Designing a nanobody against a bacterial cyclase

The target is a bacterial cyclase, or possibly one domain of it: MPVMMVKHKVADFKQWKEVFDSMNETRRGYGWTAHEVYQDAGDPNTVTIVNHMKDIQRAKEYGTSDVLRSGMAKAGVVSAPEILFLNDAEFKEY

The starting nanobody, numbered sequentially along its chain like the target, is: EVQLVESGGGLVQAGGSLRLSCVASGITLEGYNLAWYRQPPGNERDWVATIYEEKKRYADSVKGRFTVSRDNAKNTLYLQMNSLEPEDTATYYCWDLFENIWGQGTLVTVSS

Computed backbone of the complex, before any changes:
Amino acid sequence: MPVMMVKHKVADFKQWKEVFDSMNETRRGYGWTAHEVYQDAGDPNTVTIVNHMKDIQRAKEYGTSDVLRSGMAKAGVVSAPEILFLNDAEFKEY
Amino acid sequence: EVQLVESGGGLVQAGGSLRLSCVASGITLEGYNLAWYRQPPGNERDWVATIYEEKKRYADSVKGRFTVSRDNAKNTLYLQMNSLEPEDTATYYCWDLFENIWGQGTLVTVSS
């Protein structure tokens, strides 16, 4: 299952998360099925998001869209996002 | 070609004020997400302030002392810096999220 991983700094995590959550229906409309949100252990305003969807081509369309760009600006993203498109390779418990 | 050019830096005594300018060419600043960053000597660049539409956001270290603004007619971003402290000594950069473009920077030195 492909994922789009995004890492960027935000001005304020709580305010960012409110705007991020307000876009859940928009993400569903683009075909995203789930997300995970992580905060950097040393800086809670450095955020990594893992977005799940079936269609990597639609993921790339969203990743370059004005909808995402405007949403990041509204949410207070303050650094250039690092964006990766990834496939599963392994999950293993010990 | 998109360019951002900062100016207005200089030497100022603690408690003083400066206004920095960032003039854009090749883009229209209206509708863009614009930010000021600073790089203290020997340190990484730190975010200072952002303006998007009418929403202004500030790093905690500058809240109440710095004001970001934009003049769309002049295609210019401003940073008004008041109550300057020696810790504000840095090269100040403007940056745009949408194009991911940096200016060359303008040096601010705050002496005690």

All structures here are computed, and the effect of each substitution is inferred from the predicted interface rather than measured.

The first variant makes the substitution Thr50→Val in CDR2 of the nanobody, where threonine only grazes target Val78. Predicted affinity is lower, so the starting sequence remains the working design. The variant cannot be placed reliably on the target, and the contacts do not explain why exchanging a hydroxyl for a methyl group is unfavorable here.

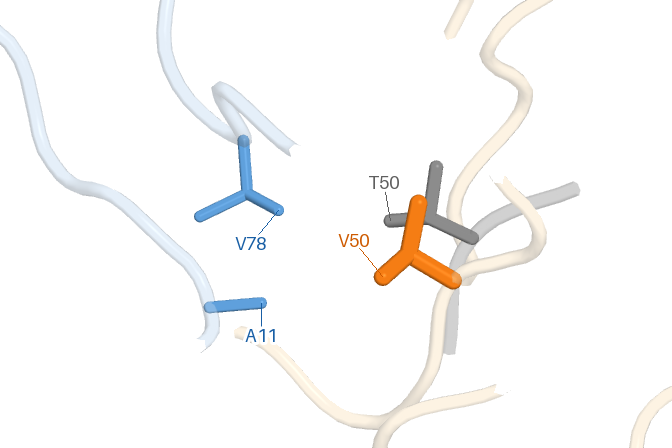
Thr50→Val is shown near target Ala11 and Val78, with the old side chain gray, the new one orange and target residues blue. Each close-up shows one of several predicted models, with close polar atoms joined by dashes; the text follows the consensus of the predictions, so the two can differ.

Leu97→Glu changes a CDR3 residue that rests against target Ala73. This gives a far lower predicted affinity and no dependable model of the complex. A likely reason is that a carboxylate is costly to remove from water, and the methyl group of alanine offers nothing in return.

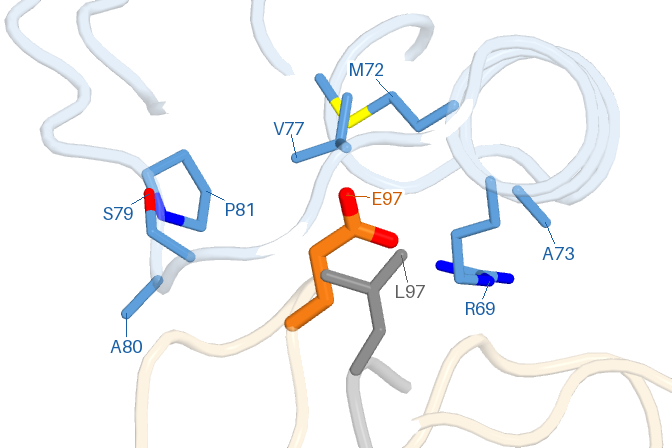
Leu97→Glu is shown with target Arg69, Met72, Ala73 and Pro81.

Asn33→Ser/Tyr52→Asn/Leu97→Tyr alters all three CDRs. Each original residue touches target Ala73, while Asn33 also hydrogen bonds to the backbone of target Val77 and Tyr52 lies against target Lys74. Predicted affinity is much lower, and the variant's position is uncertain. Reshaping so much of the surface around target Ala73 may spoil the fit, but no single substitution can be blamed.

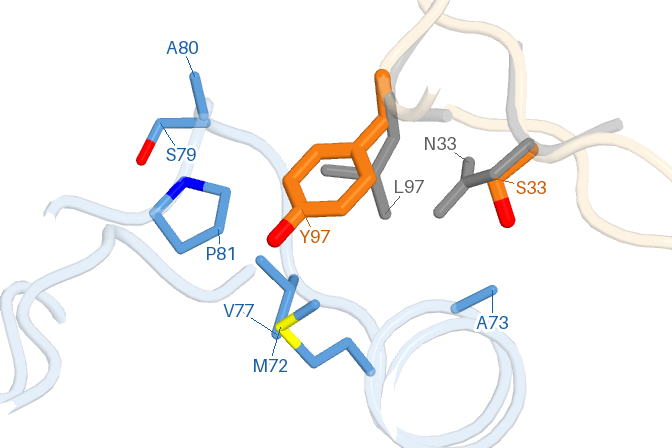
Leu97→Tyr and Asn33→Ser are overlaid on the working design's pose near target Ala73 and Val77.

Tyr52→Lys replaces the CDR2 ring that covers target Ala73 and Lys74. The result is far lower predicted affinity, with no reliable pose. Lysine lacks the ring's flat packing surface and would bring a positive charge near the target's lysine, and either could contribute.

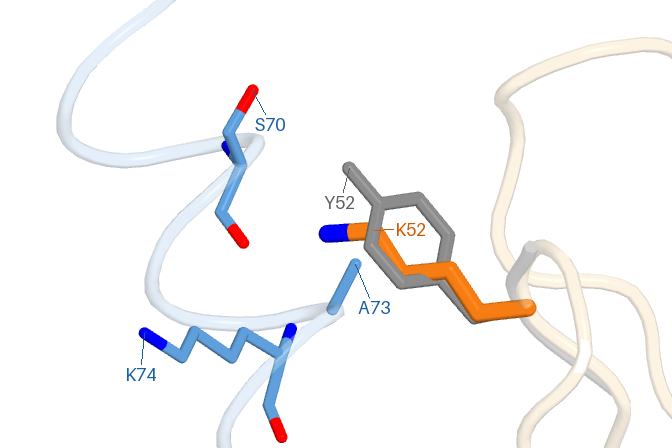
Tyr52→Lys is overlaid on the working design's pose beside target Ser70, Ala73 and Lys74.

With Leu97→Asp, a short acidic side chain takes the place of the leucine touching target Ala73. Predicted affinity is again far lower. No new contacts can be assigned, but the agreement with glutamate suggests that negative charge suits this site poorly at either side-chain length.

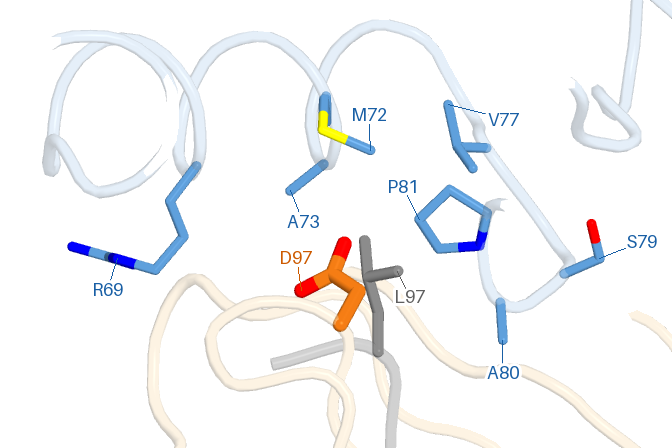
Leu97→Asp appears among target Arg69, Met72, Ala73 and Pro81.

Next comes Asn33→Ala/Arg57→Tyr/Phe98→Thr. Asn33 contacts target Ala73 and the Val77 backbone. Arg57 lies against target Ala11 and Gly76 and hydrogen bonds to the Lys74 backbone, while Phe98 meets target Arg69 and Ala73. The variant has lower predicted affinity and no well-defined placement. Lost hydrogen bonding or lost aromatic packing could be responsible, but the effects cannot be separated.

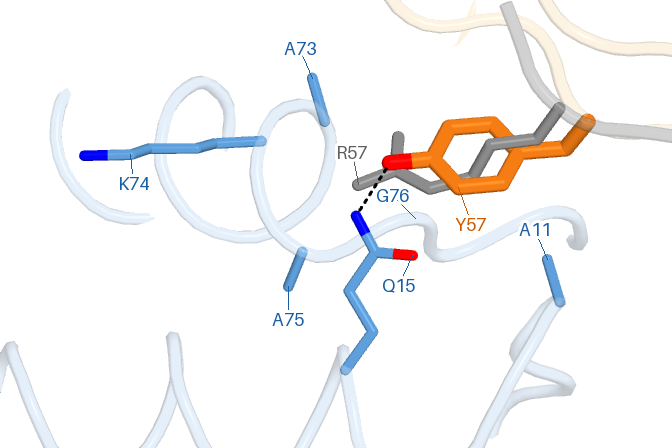
Arg57→Tyr is shown with target Ala11, Gln15, Lys74 and Gly76.

Asn33→Ser/Thr50→Val/Lys55→Arg changes the asparagine at target Ala73 and Val77, the threonine grazing target Val78, and a CDR2 lysine with no consistent target contact. Predicted affinity is far higher, and this variant becomes the working design.

Ser33 still touches target Ala73 but gives up the backbone hydrogen bond. Val50 packs against target Val78, and Arg55 lies along target Lys74 despite their like charges. Elsewhere in the nanobody, Asp46 gains a salt bridge to target Lys9, Trp47 packs against that same lysine, and Arg57 hydrogen bonds to target Gln15. These wider gains suggest that the nanobody settles a little differently on the target. Since Thr50→Val was unfavorable alone, either its effect depends on its neighbors or the other substitutions outweigh it.

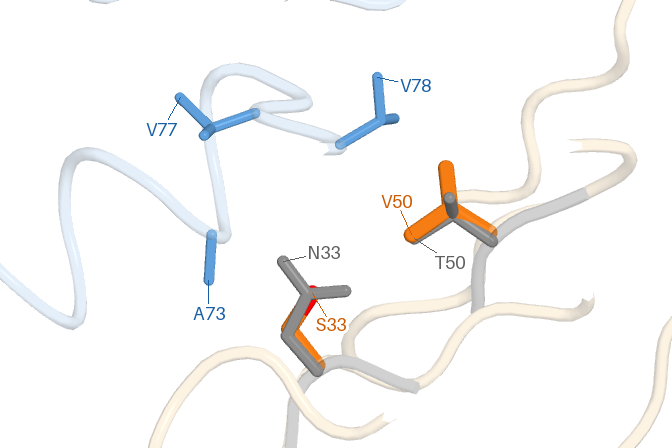
Asn33→Ser and Thr50→Val are shown with target Ala73, Val77 and Val78.

On this new background, Val50→Thr/Arg57→Tyr/Phe98→Leu replaces the valine on target Val78, the arginine at target Ala11, Gln15, Lys74 and Gly76, and the phenylalanine on target Arg69 and Ala73. Predicted affinity comes out lower. Thr50 makes only a glancing contact with target Val78, Tyr57 keeps the arginine's contacts except the bond to target Gln15, and Leu98 no longer reaches target Ala73. The contacts with target Lys9 also disappear, so the cost may be spread over several sites.

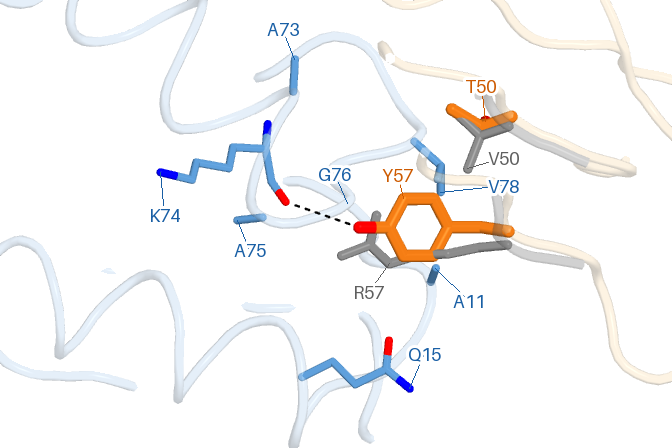
Arg57→Tyr and Val50→Thr appear with target Ala11, Gln15, Lys74 and Val78.

Tyr52→Leu/Arg57→Lys/Leu97→Phe exchanges the ring on target Ala73 and Lys74, the arginine bonded to target Gln15 and the Lys74 backbone, and the leucine on target Ala73. Predicted affinity is far lower, and the modelled complex is too uncertain to interpret. Charge and hydrophobic character are broadly preserved, which suggests that shape or hydrogen-bond geometry matters at one or more of these positions.

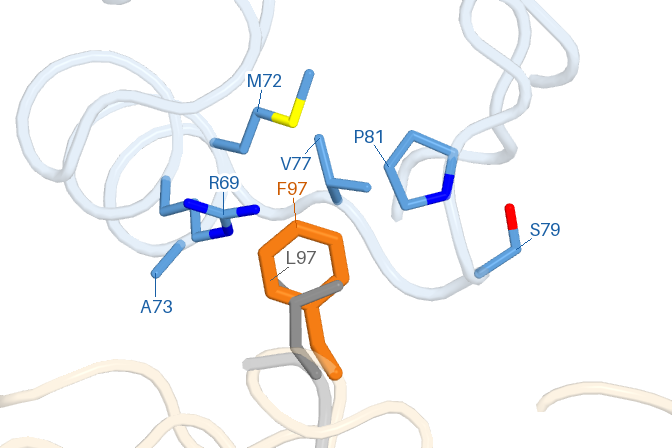
Leu97→Phe is shown among target Arg69, Met72, Ala73 and Pro81.

Arg57→Thr/Trp95→Asp/Phe98→Asp shortens the same arginine and replaces two CDR3 aromatics. Trp95 spans target Val78, Ser79 and Ala80, and Phe98 covers target Arg69 and Ala73. This combination has a much lower predicted affinity and no trustworthy pose. Removing large side chains while adding charges beside largely nonpolar surface is a plausible cause, though each substitution's share is unknown.

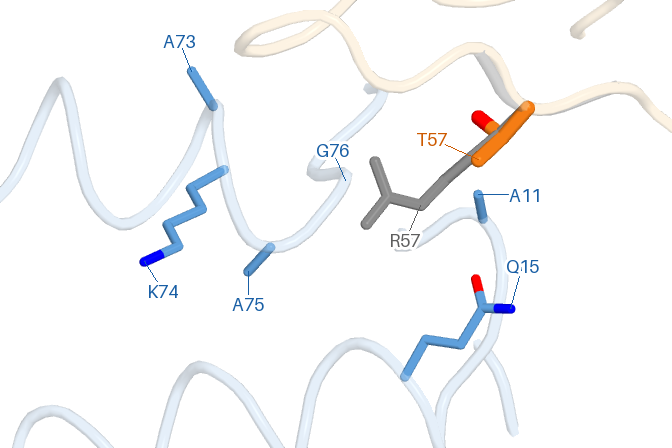
Arg57→Thr is overlaid on the working design's pose near target Ala11, Gln15 and Gly76.

Tyr52→Arg puts a long basic side chain where the ring meets target Ala73 and Lys74. Predicted affinity is far lower, and the placement is again unresolved. Arginine fares as lysine did, so this position probably needs the ring, tolerates positive charge poorly, or both.

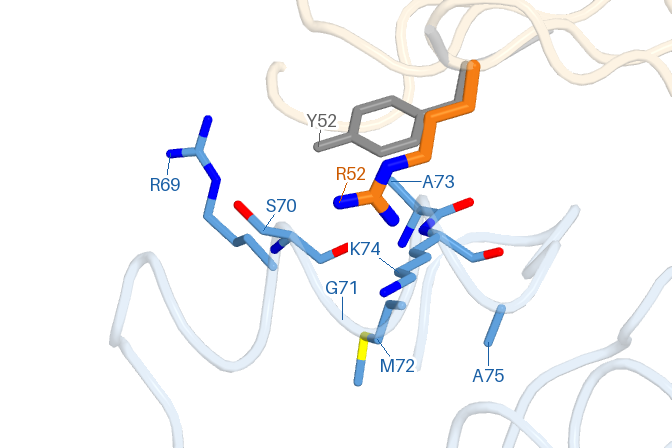
Tyr52→Arg is overlaid on the working design's pose beside target residues Arg69 through Ala75.

In Leu97→Ser, the leucine against target Ala73 becomes small and polar. Much lower predicted affinity follows, without a reliable set of contacts. Serine is uncharged, so the results with glutamate and aspartate probably reflect lost nonpolar bulk as well as any penalty for charge.

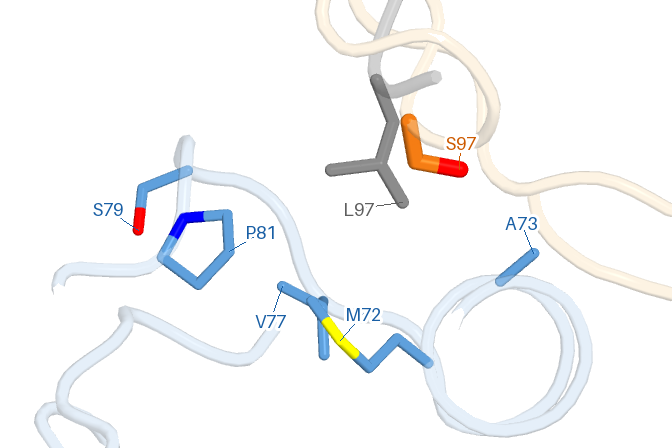
Leu97→Ser is shown with target Met72, Ala73, Val77 and Pro81.

Arg57→Trp replaces the arginine that packs against target Ala11 and Gly76 and hydrogen bonds to target Gln15 and the Lys74 backbone. Predicted affinity is far higher, and Trp57 joins Ser33, Val50 and Arg55 in the working design.

The tryptophan keeps the contacts with target Ala11, Gly76 and Gln15 and also packs against target Lys74, whose backbone now bonds to nanobody Arg55. Alanine and glycine let a broad ring approach the main chain closely, and the indole NH can donate a hydrogen bond. The gain therefore seems to come from added packing with the polar partners still satisfied.

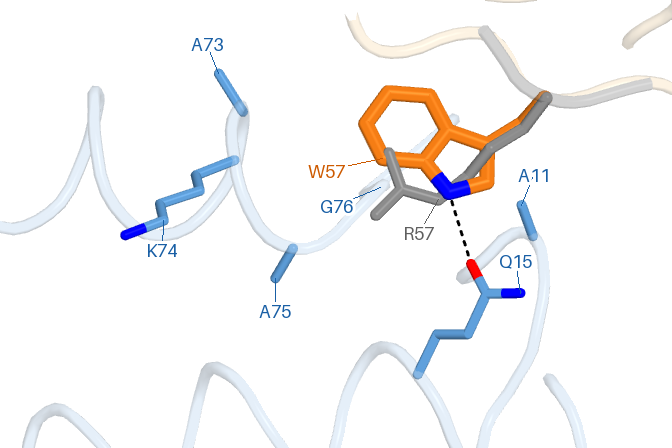
Arg57→Trp is shown with target Ala11, Gln15, Lys74 and Gly76.

Leu97→Ile moves the branch point of the side chain touching target Ala73. Predicted affinity is essentially unchanged, and the working design keeps leucine. Ile97 packs against target Val78 and Ser79 instead, and nanobody Phe98 gains target Met72 and Pro81. Meanwhile Trp57 loses its bond to target Gln15, Trp95 loses target Val78, and the charge of Arg55 no longer sits close to target Lys74. The gains and losses appear to balance, consistent with a preference for an aliphatic residue of this size.

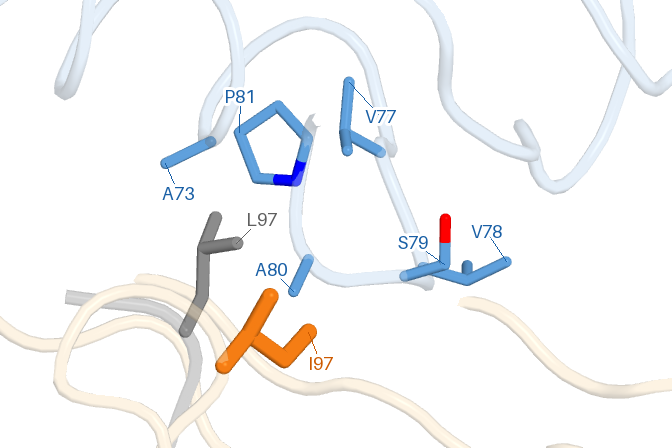
Leu97→Ile appears with target Ala73, Val78, Ser79 and Pro81.

Trp57→Gln substitutes an amide for the indole that covers target Ala11, Lys74 and Gly76 and bonds to target Gln15. Here predicted affinity is lower. Gln57 retains target Ala11 and the hydrogen bond but loses the other packing, while nanobody Leu97 picks up target Met72. Because the hydrogen bond survives, the comparison points to the ring's surface as an important contribution.

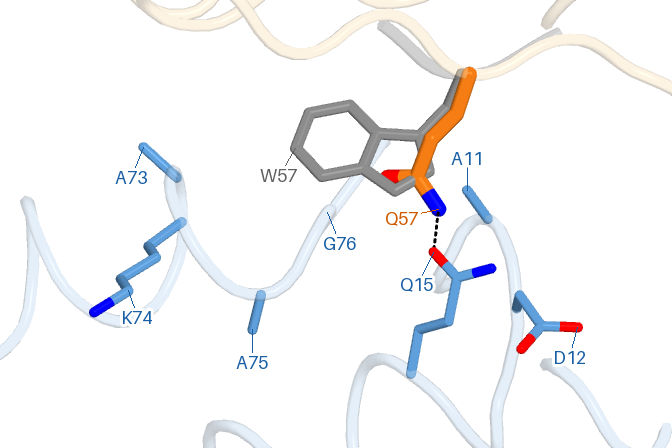
Trp57→Gln is shown with target Ala11, Gln15, Lys74 and Gly76.

Trp57→Ala trims the same tryptophan, with the same target partners, to a methyl group. Predicted affinity is far lower. Ala57 scarcely reaches target Ala11, and nanobody Asp46 loses its salt bridge to target Lys9, although Leu97 again gains target Met72. The order of tryptophan, then glutamine, then alanine suggests that both packing and hydrogen bonding count here.

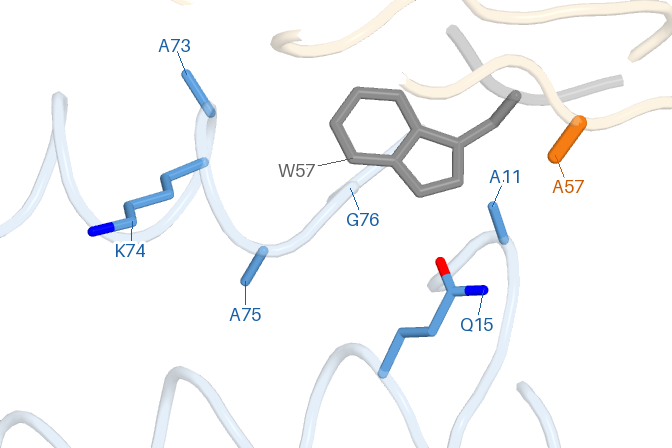
Trp57→Ala appears beside target Ala11, Gln15, Lys74 and Gly76.

Tyr52→Lys/Arg55→Met/Leu97→Ile changes the tyrosine on target Ala73 and Lys74, the arginine that lies along target Lys74 and bonds to its backbone, and the leucine on target Ala73. Predicted affinity is much lower than for the working design.

Lys52 touches only target Ala73, and Met55 packs against target Lys74 without the hydrogen bond. Ile97 shifts as it did alone, with the same accompanying changes at nanobody Trp57, Trp95 and Phe98. Nanobody Glu99 gains a salt bridge to target Arg69, while Ser33 loses target Ala73. Isoleucine alone was neutral and Tyr52→Lys was very costly in the starting design, so the lysine is the likeliest cause, although the methionine may contribute.

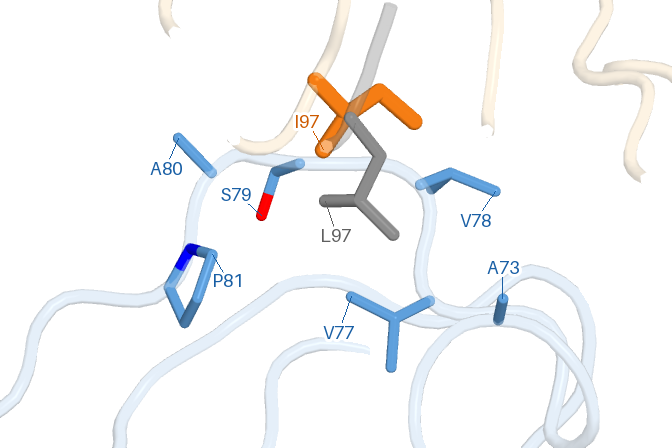
Leu97→Ile is shown in this combination with target Ala73, Val78, Ser79 and Pro81.

The best design overall carries Asn33→Ser/Thr50→Val/Lys55→Arg/Arg57→Trp, with a confidently modelled interface and far higher predicted affinity than the start. Its sequence is: EVQLVESGGGLVQAGGSLRLSCVASGITLEGYSLAWYRQPPGNERDWVAVIYEERKWYADSVKGRFTVSRDNAKNTLYLQMNSLEPEDTATYYCWDLFENIWGQGTLVTVSS

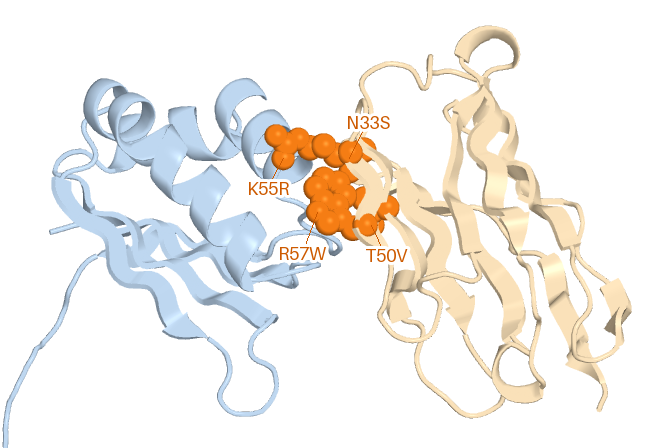
The whole complex shows the target in pale blue and the nanobody in pale orange, with side chains that differ from the start as orange spheres.

The predictions favor a binder that covers the target's helix around Ala73 and Lys74, and the loop that follows, with aromatic and aliphatic side chains. The clearest preferences on the nanobody are tryptophan at 57, which combines broad packing with a hydrogen bond to target Gln15, tyrosine at 52, and leucine or isoleucine at 97. Ser33, Val50 and Arg55 are favored as a set. Trp95 and Phe98 add aromatic packing, although neither was changed alone. The framework also takes part, with Tyr37 bonding to the backbone of target Val78, Asp46 pairing with target Lys9, and Trp47 lying against target Lys9, Ala11 and Val78.

The predictions disfavor acidic or small polar residues at nanobody position 97, basic residues at 52, and smaller replacements for the tryptophan at 57. Charge is best judged site by site, since Arg55 is accommodated beside target Lys74, where it can pack and reach the backbone, whereas arginine in place of Tyr52 gives far lower predicted affinity.